Antibody design against an Empedobacter RNA polymerase alpha subunit C-terminal domain-containing protein

How can an antibody cover exposed hydrophobic side chains while also satisfying the charges and backbone groups beside them? That is the problem posed by the helices and loops at this site on an Empedobacter protein containing an RNA polymerase alpha subunit C-terminal domain.

Target sequence: MKNNKIHSSSLSTKAKNTLSDFYWLTIGGKKIYKEISFSDVEPVNLAQISKLRNVGIITIKELTNFCKENDINYKAYKKPVDNRGRNKKQKQHA

Starting antibody Fv: VH: EVQLVQSGAEVKKPGESLKISCKGSGYTFTDYLIGWVRQMPGKGLEWMGIILPIRSSTRYSPSFQGQVTISADKSITTAYLQWSSLKASDTAMYYCARTDEEAYFAYWGQGTLVTVSS VL: DIVMTQTPLSSPVTLGQPASISCRSSQSIVSQHGDTELSWLQQRPGQPPRLLIYDVSNRFSGVPDRFSGSGAGTDFTLKISRVEAEDVGVYYCMQSVGGTFTFGGGTKVEIK

Predicted complex (target, then binder):
Amino acid sequence: MKNNKIHSSSLSTKAKNTLSDFYWLTIGGKKIYKEISFSDVEPVNLAQISKLRNVGIITIKELTNFCKENDINYKAYKKPVDNRGRNKKQKQHA
Amino acid sequence: EVQLVQSGAEVKKPGESLKISCKGSGYTFTDYLIGWVRQMPGKGLEWMGIILPIRSSTRYSPSFQGQVTISADKSITTAYLQWSSLKASDTAMYYCARTDEEAYFAYWGQGTLVTVSS
Amino acid sequence: DIVMTQTPLSSPVTLGQPASISCRSSQSIVSQHGDTELSWLQQRPGQPPRLLIYDVSNRFSGVPDRFSGSGAGTDFTLKISRVEAEDVGVYYCMQSVGGTFTFGGGTKVEIK
Repeated sequence: MKNNKIHSSSLSTKAKNTLSDFYWLTIGGKKIYKEISFSDVEPVNLAQISKLRNVGIITIKELTNFCKENDINYKAYKKPVDNRGRNKKQKQHA
Repeated sequence: EVQLVQSGAEVKKPGESLKISCKGSGYTFTDYLIGWVRQMPGKGLEWMGIILPIRSSTRYSPSFQGQVTISADKSITTAYLQWSSLKASDTAMYYCARTDEEAYFAYWGQGTLVTVSS
Repeated sequence: DIVMTQTPLSSPVTLGQPASISCRSSQSIVSQHGDTELSWLQQRPGQPPRLLIYDVSNRFSGVPDRFSGSGAGTDFTLKISRVEAEDVGVYYCMQSVGGTFTFGGGTKVEIK
């Protein structure tokens, strides 16, 4: 599984784009998209991935499940502690 | 053959805007990162930023964040570097460079000389 | 920020003799996958930079074998085994860890 290419995997287009952005922009990789394998993005750091533009919880859940099912090394995403009094940016109260 | 052809030299005044270009050919434009590098007269090389053209995702050097805009138009295989208001200190040679599969900045454009003088 | 320091600033060399250029990083430039992200560039007078060496010791396509790179940790060296007239120019080391880039200040190789 680790040698499988991201572009040919069963991941959604959004998840594939997210992993390739993680590879190029966060890890600092230089392979072309069709050559990126899962070993190139391991450990899949879901906390770092969650900080990329336009990455939501649906994509994080998809990547987490895919990594578990395919024995891909990953670092789990941990939800920040919800503290309504300290961080009003997280949600609309009005 | 991989080629990066940059737009021609520019002579501008302080306060003017400018957009210079880097046209890639001989490869699949959207597959490779394009970086921009500044070289002030008689000085070394400075990285300005990098763009992934397929999604226009950018990363800027801290020194250039907010000072320039890097963009790409994949329909004409061209990357851009843009200033909204030039300063005399922007006088420099500007290079674009493309990554290779194993190496950063493997292919370089010929450079665009920008002269900003009052 | 990672600082790349080159020595010497200028290296006058007799034709046919070796040249050696040093580059030191202020901290580790090893990627999360174990690759050392160190490249060497050559800039001949009036020309754009040209990639010579990537990942410490790998020659890029078309680069003559008289150029070699080595190093470990934070200390790196570019060697030219027998300097030719076309080797005149400024040489830069570059780190690329995490998709960010820092260049050394450059070393001018010239014929004496």

All structures and binding effects here are computed, not measured in a laboratory. Numbering is sequential along each chain. Antibody residues are marked VH or VL, and unmarked residues belong to the target. The starting Fv is the first running best.

1. What does VH R59F do in CDR-H2? It is predicted to be harmful. The arginine lies against L25 and hydrogen-bonds to its backbone, whereas the mutant cannot be placed reliably. Phenylalanine has no side-chain donor, so the missing bond is a plausible cause.

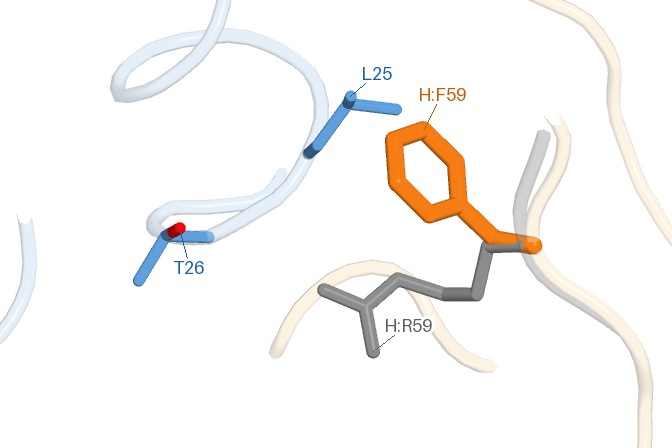
VH R59F overlaid on the earlier pose, with the old side chain gray, the new one orange, and target L25 and T26 blue. Each close-up shows one of several predicted models, with close polar atoms joined by dashes; the description keeps to bonds found in a majority of the models.

2. How does VH Y104S/VL Q32I fare? The prediction is that it harms binding. In CDR-H3, the tyrosine bonds to the G28 and G29 backbone and rests on K30, while the CDR-L1 glutamine touches I27. No dependable binding mode emerges, and neither mutation can be blamed separately.

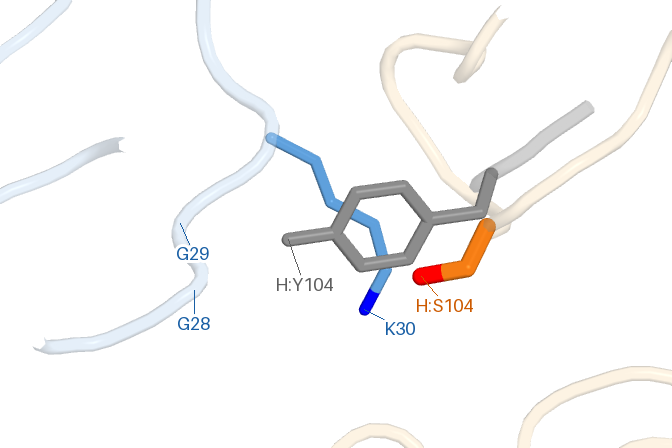
VH Y104S beside target G28, G29 and K30.

3. What about VH D31W/A103E, in CDR-H1 and CDR-H3? This pair is expected to be harmful. The aspartate only grazes W24 and I32, and the alanine grazes K30. Both replacements alter bulk and charge, but the mutant's position is too uncertain to show which matters.

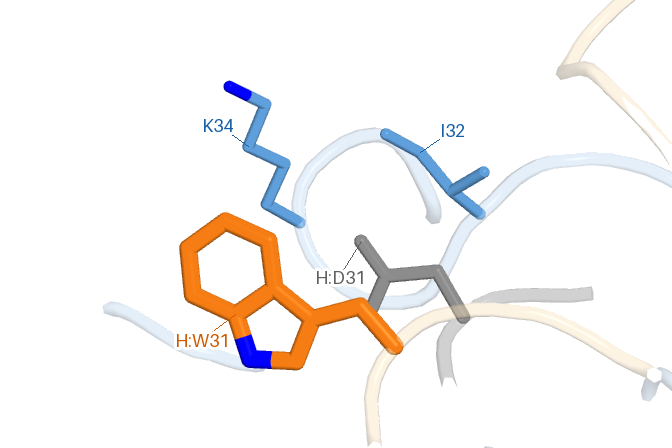
VH D31W near target I32 and K34.

4. What follows from VL H33I/G98Y? The modelled effect is harmful. The CDR-L1 histidine contacts I27 and D40 and bonds to the D40 backbone, while the CDR-L3 glycine skims L25 through G28. Lost bonding or crowding could be responsible, though there is no trustworthy pose to check.

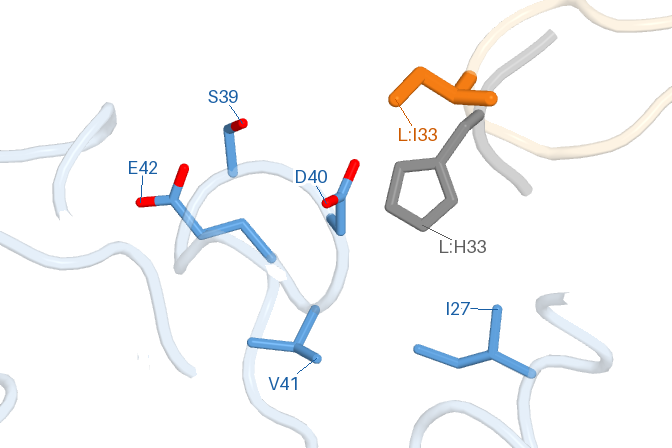
VL H33I overlaid on the earlier pose, near target I27, D40 and E42.

5. How does CDR-L3 respond to VL G99L? The mutation is predicted to be harmful. Glycine lightly touches I27 and G28, and the leucine mutant has no clear placement. This loop may need glycine's small size or backbone freedom.

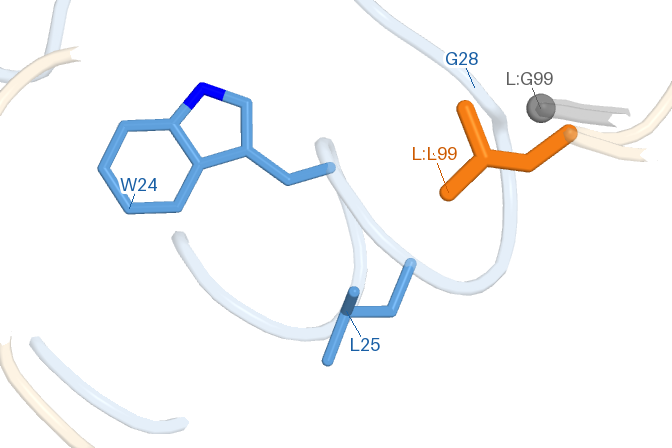
VL G99L with target W24, L25 and G28.

6. What happens with VH L52V/S56G in CDR-H2? The pair is predicted to be very helpful and becomes the running best. Leucine contacts W24, whereas the shorter valine meets both W24 and L25. VH position 56 has no steady contact before or after, and VL Q32 gains a bond to the E42 backbone. Smaller residues may let the loop settle against the hydrophobic patch, but the credit belongs to the pair.

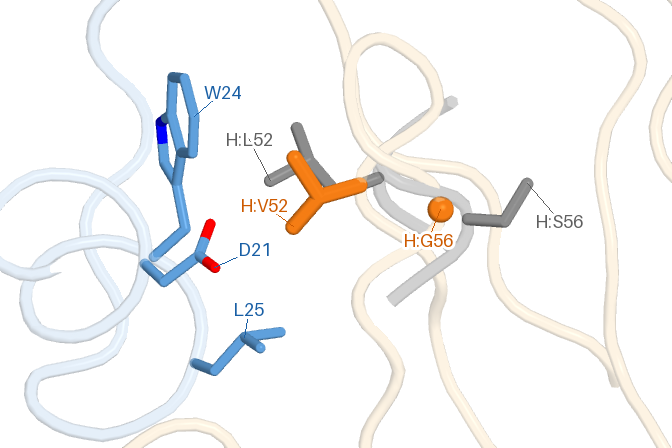
VH L52V/S56G with target D21, W24 and L25.

7. Where does VH E102D/A103E lead? It comes out as very harmful in the prediction. Both original CDR-H3 residues just brush K30, and the mutant lacks a convincing pose. An extra carboxylate near a lysine does not guarantee a useful salt bridge.

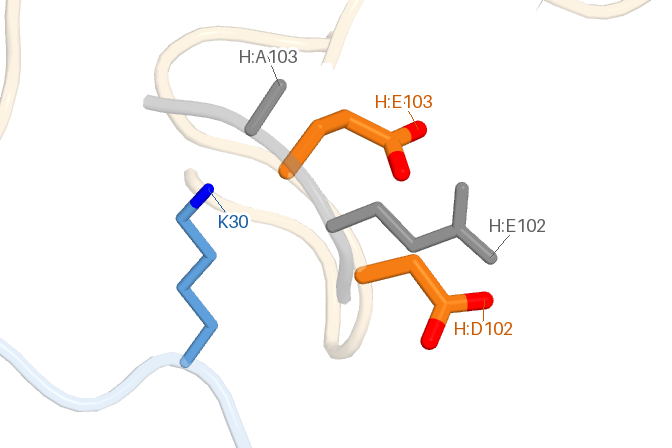
VH E102D/A103E beside target K30.

8. What is the effect of VH D31T? It is computed to be very harmful. The aspartate rests against I32 in the running best, and threonine does too. K30 even gains a backbone hydrogen bond with VH E102 and a salt bridge with VL D55, so the contacts do not explain the loss.

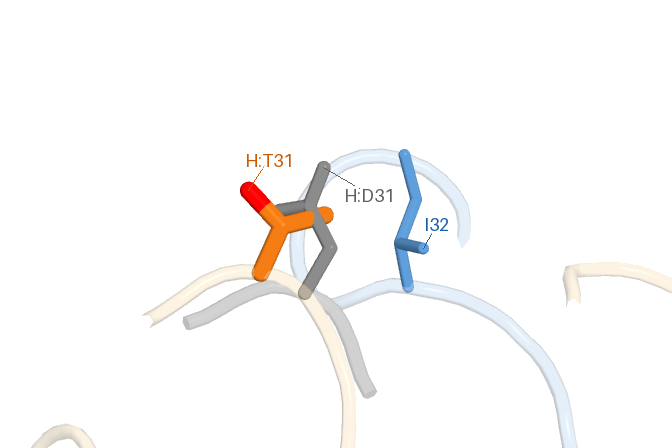
VH D31T beside target I32.

9. What does the charge reversal VH R55E do? A strongly harmful effect is predicted. This CDR-H2 arginine hydrogen-bonds to N17 and S20 and forms a salt bridge with D21. The mutant cannot be positioned with confidence, but glutamate would probably disrupt that network and repel D21.

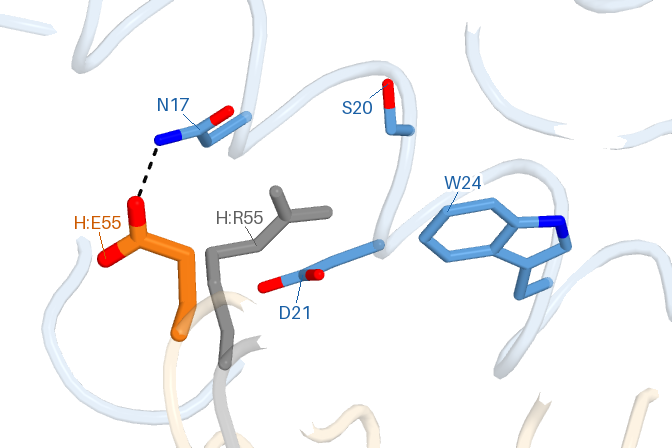
VH R55E with target N17, S20, D21 and W24.

10. How does VH Y104S behave alone? It is predicted to be harmless, with about the same result, so the running best stays. Serine gives up the bonds to G28 and G29 and scarcely reaches K30. The tyrosine's contacts thus seem dispensable here. That casts suspicion on VL Q32I in mutant 2, although the background differs.

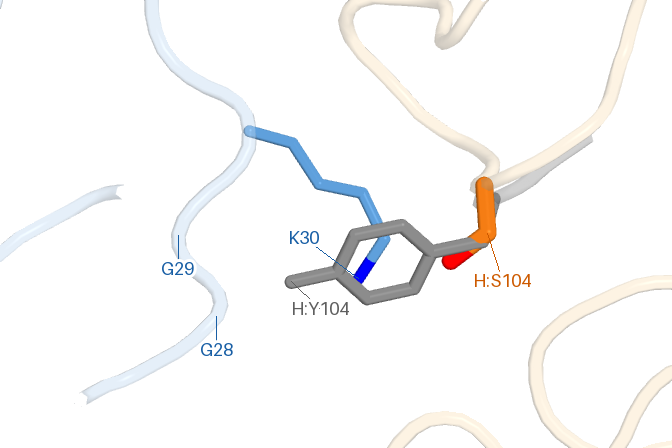
VH Y104S with target G28, G29 and K30.

11. What comes of VH I50E in CDR-H2? It is expected to be very harmful. Isoleucine makes only glancing contact with L25, yet the mutant has no reliable pose. A charge beside the hydrophobic patch may be costly to desolvate, or may disturb the antibody's own packing.

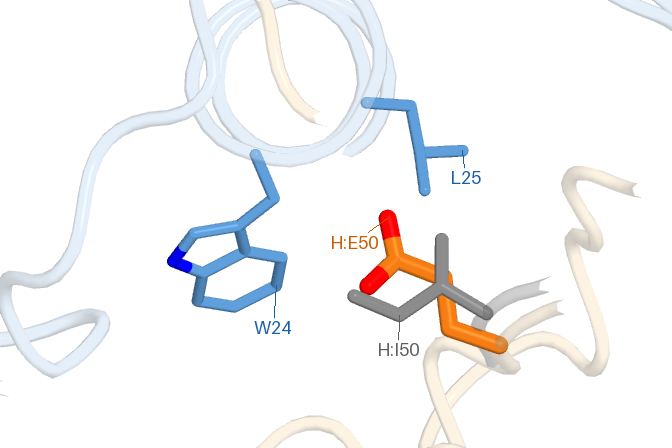
VH I50E near target W24 and L25.

12. What does the hydrophobic mutation VH D31I do? The computed result is very harmful. Contact with I32 becomes marginal, although K30 gains the same partners as in mutant 8. Since threonine also fares poorly, the aspartate's charge or its influence on loop shape may matter more than nonpolar contact.

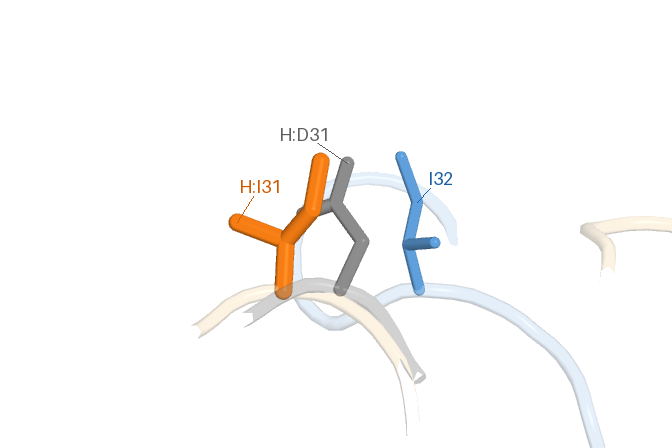
VH D31I beside target I32.

13. How does VH S57V/VL Q32R compare? It is predicted to be very harmful. Valine trades serine's hydrogen bond to D21 for contact with L25, while arginine keeps the E42 backbone bond but leaves I27. The antibody shifts, separating VH L33 from W24 and VH V52 from L25, and breaking the bond from VH R55 to N17. New contacts of VH R55 with W24 and VL H33 with D40 apparently do not compensate.

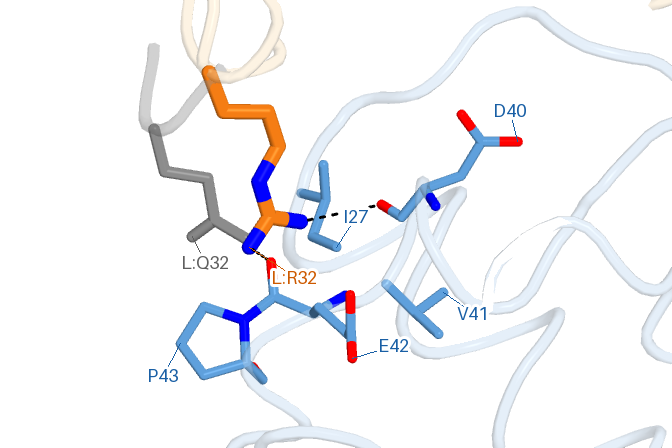
VL Q32R near target I27, D40, E42 and P43.

14. What does VH Y104Q bring? It is predicted to be helpful and joins the running best. Glutamine keeps the G28 backbone bond and the contact with K30, but drops the G29 bond. K30 also gains its links to VH E102 and VL D55, though these appear in poor mutants too. A flexible polar side chain, longer than serine and slimmer than tyrosine, may fit this target loop better.

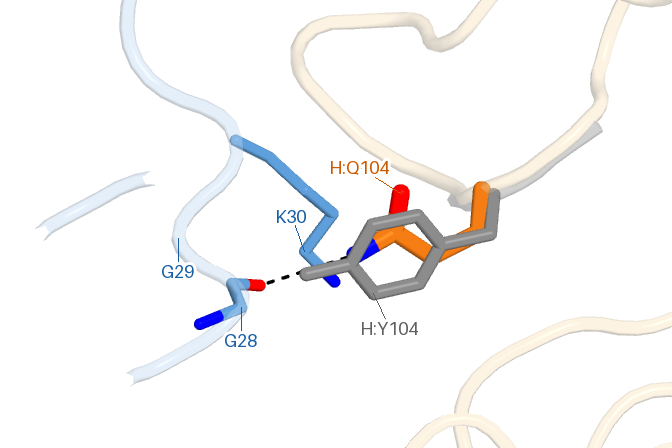
VH Y104Q with target G28, G29 and K30.

15. What happens with VL D35K in CDR-L1? The modelled effect is helpful, and the mutation is carried forward. Neither residue touches the target steadily, and K30 loses its links to VH E102 and VL D55. The contacts do not explain the gain, though longer-range attraction to D40 and E42 is a possibility.

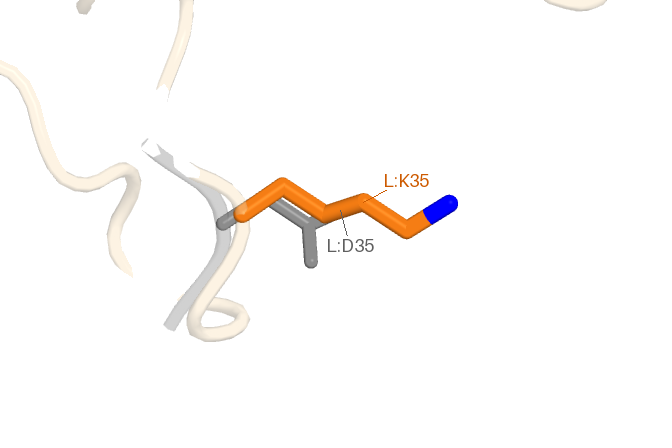
VL D35K, with no target residue close enough to be drawn.

16. And what about VL E37K in the same loop? This reversal is predicted to be very harmful. Glutamate forms a salt bridge with K30, whereas lysine finds no steady partner and may repel it. VH I54 gains contact with W24, but VH Y32 leaves I32 and VH R55 loses its bond to S20.

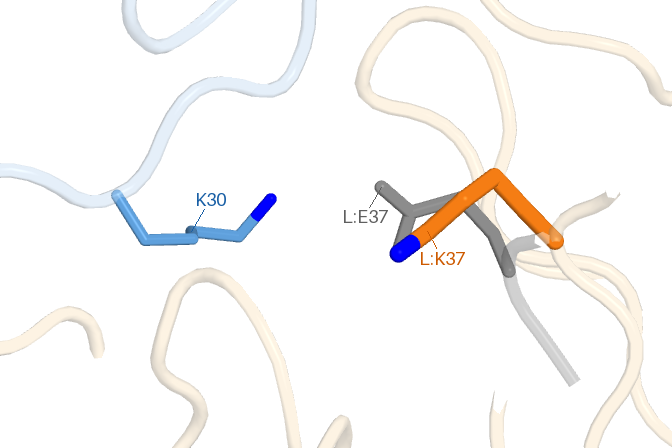
VL E37K beside target K30.

17. How does the combination VL E37K/G98S fare? It too is expected to be very harmful. Serine skims L25 through G28 much as glycine does. The K30 salt bridge and the same I32 and S20 contacts disappear, while VH I54 meets W24 and VH R55 leans on D21. The resemblance to mutant 16 points to the charge reversal as the main cause.

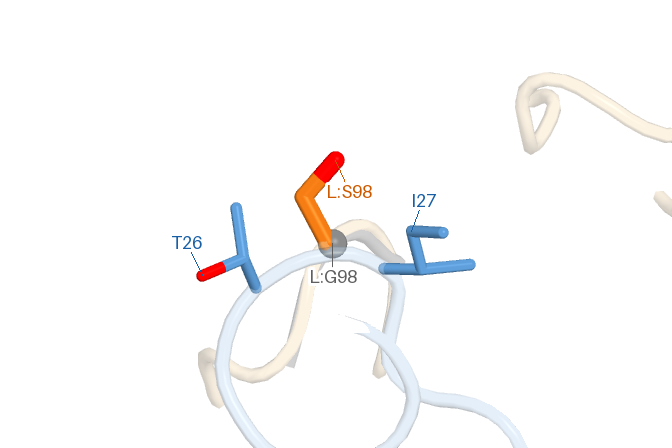
VL G98S near target T26 and I27.

The overall best is mutant 15, which carries VH L52V/S56G/Y104Q and VL D35K. Its interface is modelled with confidence, and it is predicted to bind far better than the starting Fv.

Final sequence: VH: EVQLVQSGAEVKKPGESLKISCKGSGYTFTDYLIGWVRQMPGKGLEWMGIIVPIRGSTRYSPSFQGQVTISADKSITTAYLQWSSLKASDTAMYYCARTDEEAQFAYWGQGTLVTVSS VL: DIVMTQTPLSSPVTLGQPASISCRSSQSIVSQHGKTELSWLQQRPGQPPRLLIYDVSNRFSGVPDRFSGSGAGTDFTLKISRVEAEDVGVYYCMQSVGGTFTFGGGTKVEIK

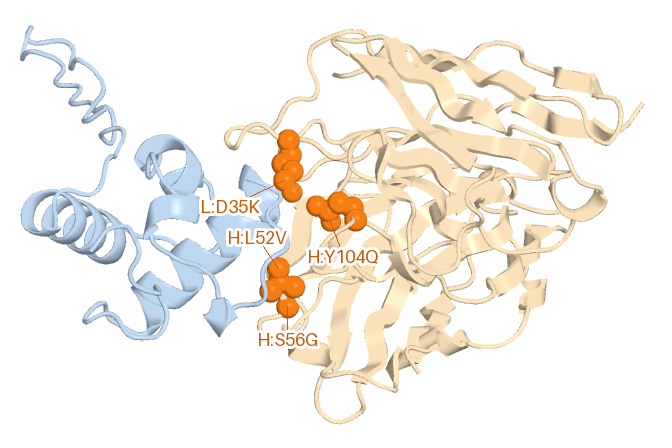
The final complex, with the target pale blue, the antibody pale orange, and side chains that differ from the start as orange spheres.

What does this target want from a binder? The predictions favor compact hydrophobic cover for W24 and L25, supplied by VH L33 and VH V52, with VH G56 accompanying the valine. Around that patch they favor polar partners: VH R55 for N17, S20 and D21, VH S57 for D21, and VH R59 for the L25 backbone. VH D31, VH Y32 and VH E101 rest against I32. Glutamine is preferred at VH 104 for the G28 backbone, and an acid at VL 37 for K30. VL Q32 and VL H33 bond to the E42 and D40 backbone, while lysine is favored over aspartate at VL 35 without steady contact.

The predictions argue against reversing the charges of VH R55 or VL E37, replacing VH D31 or VH R59, and putting an acid at VH 50 or bulk at VL 99. An acid at VH 103 and bulk at VL 98 are also suspect, although both appear only in double mutants.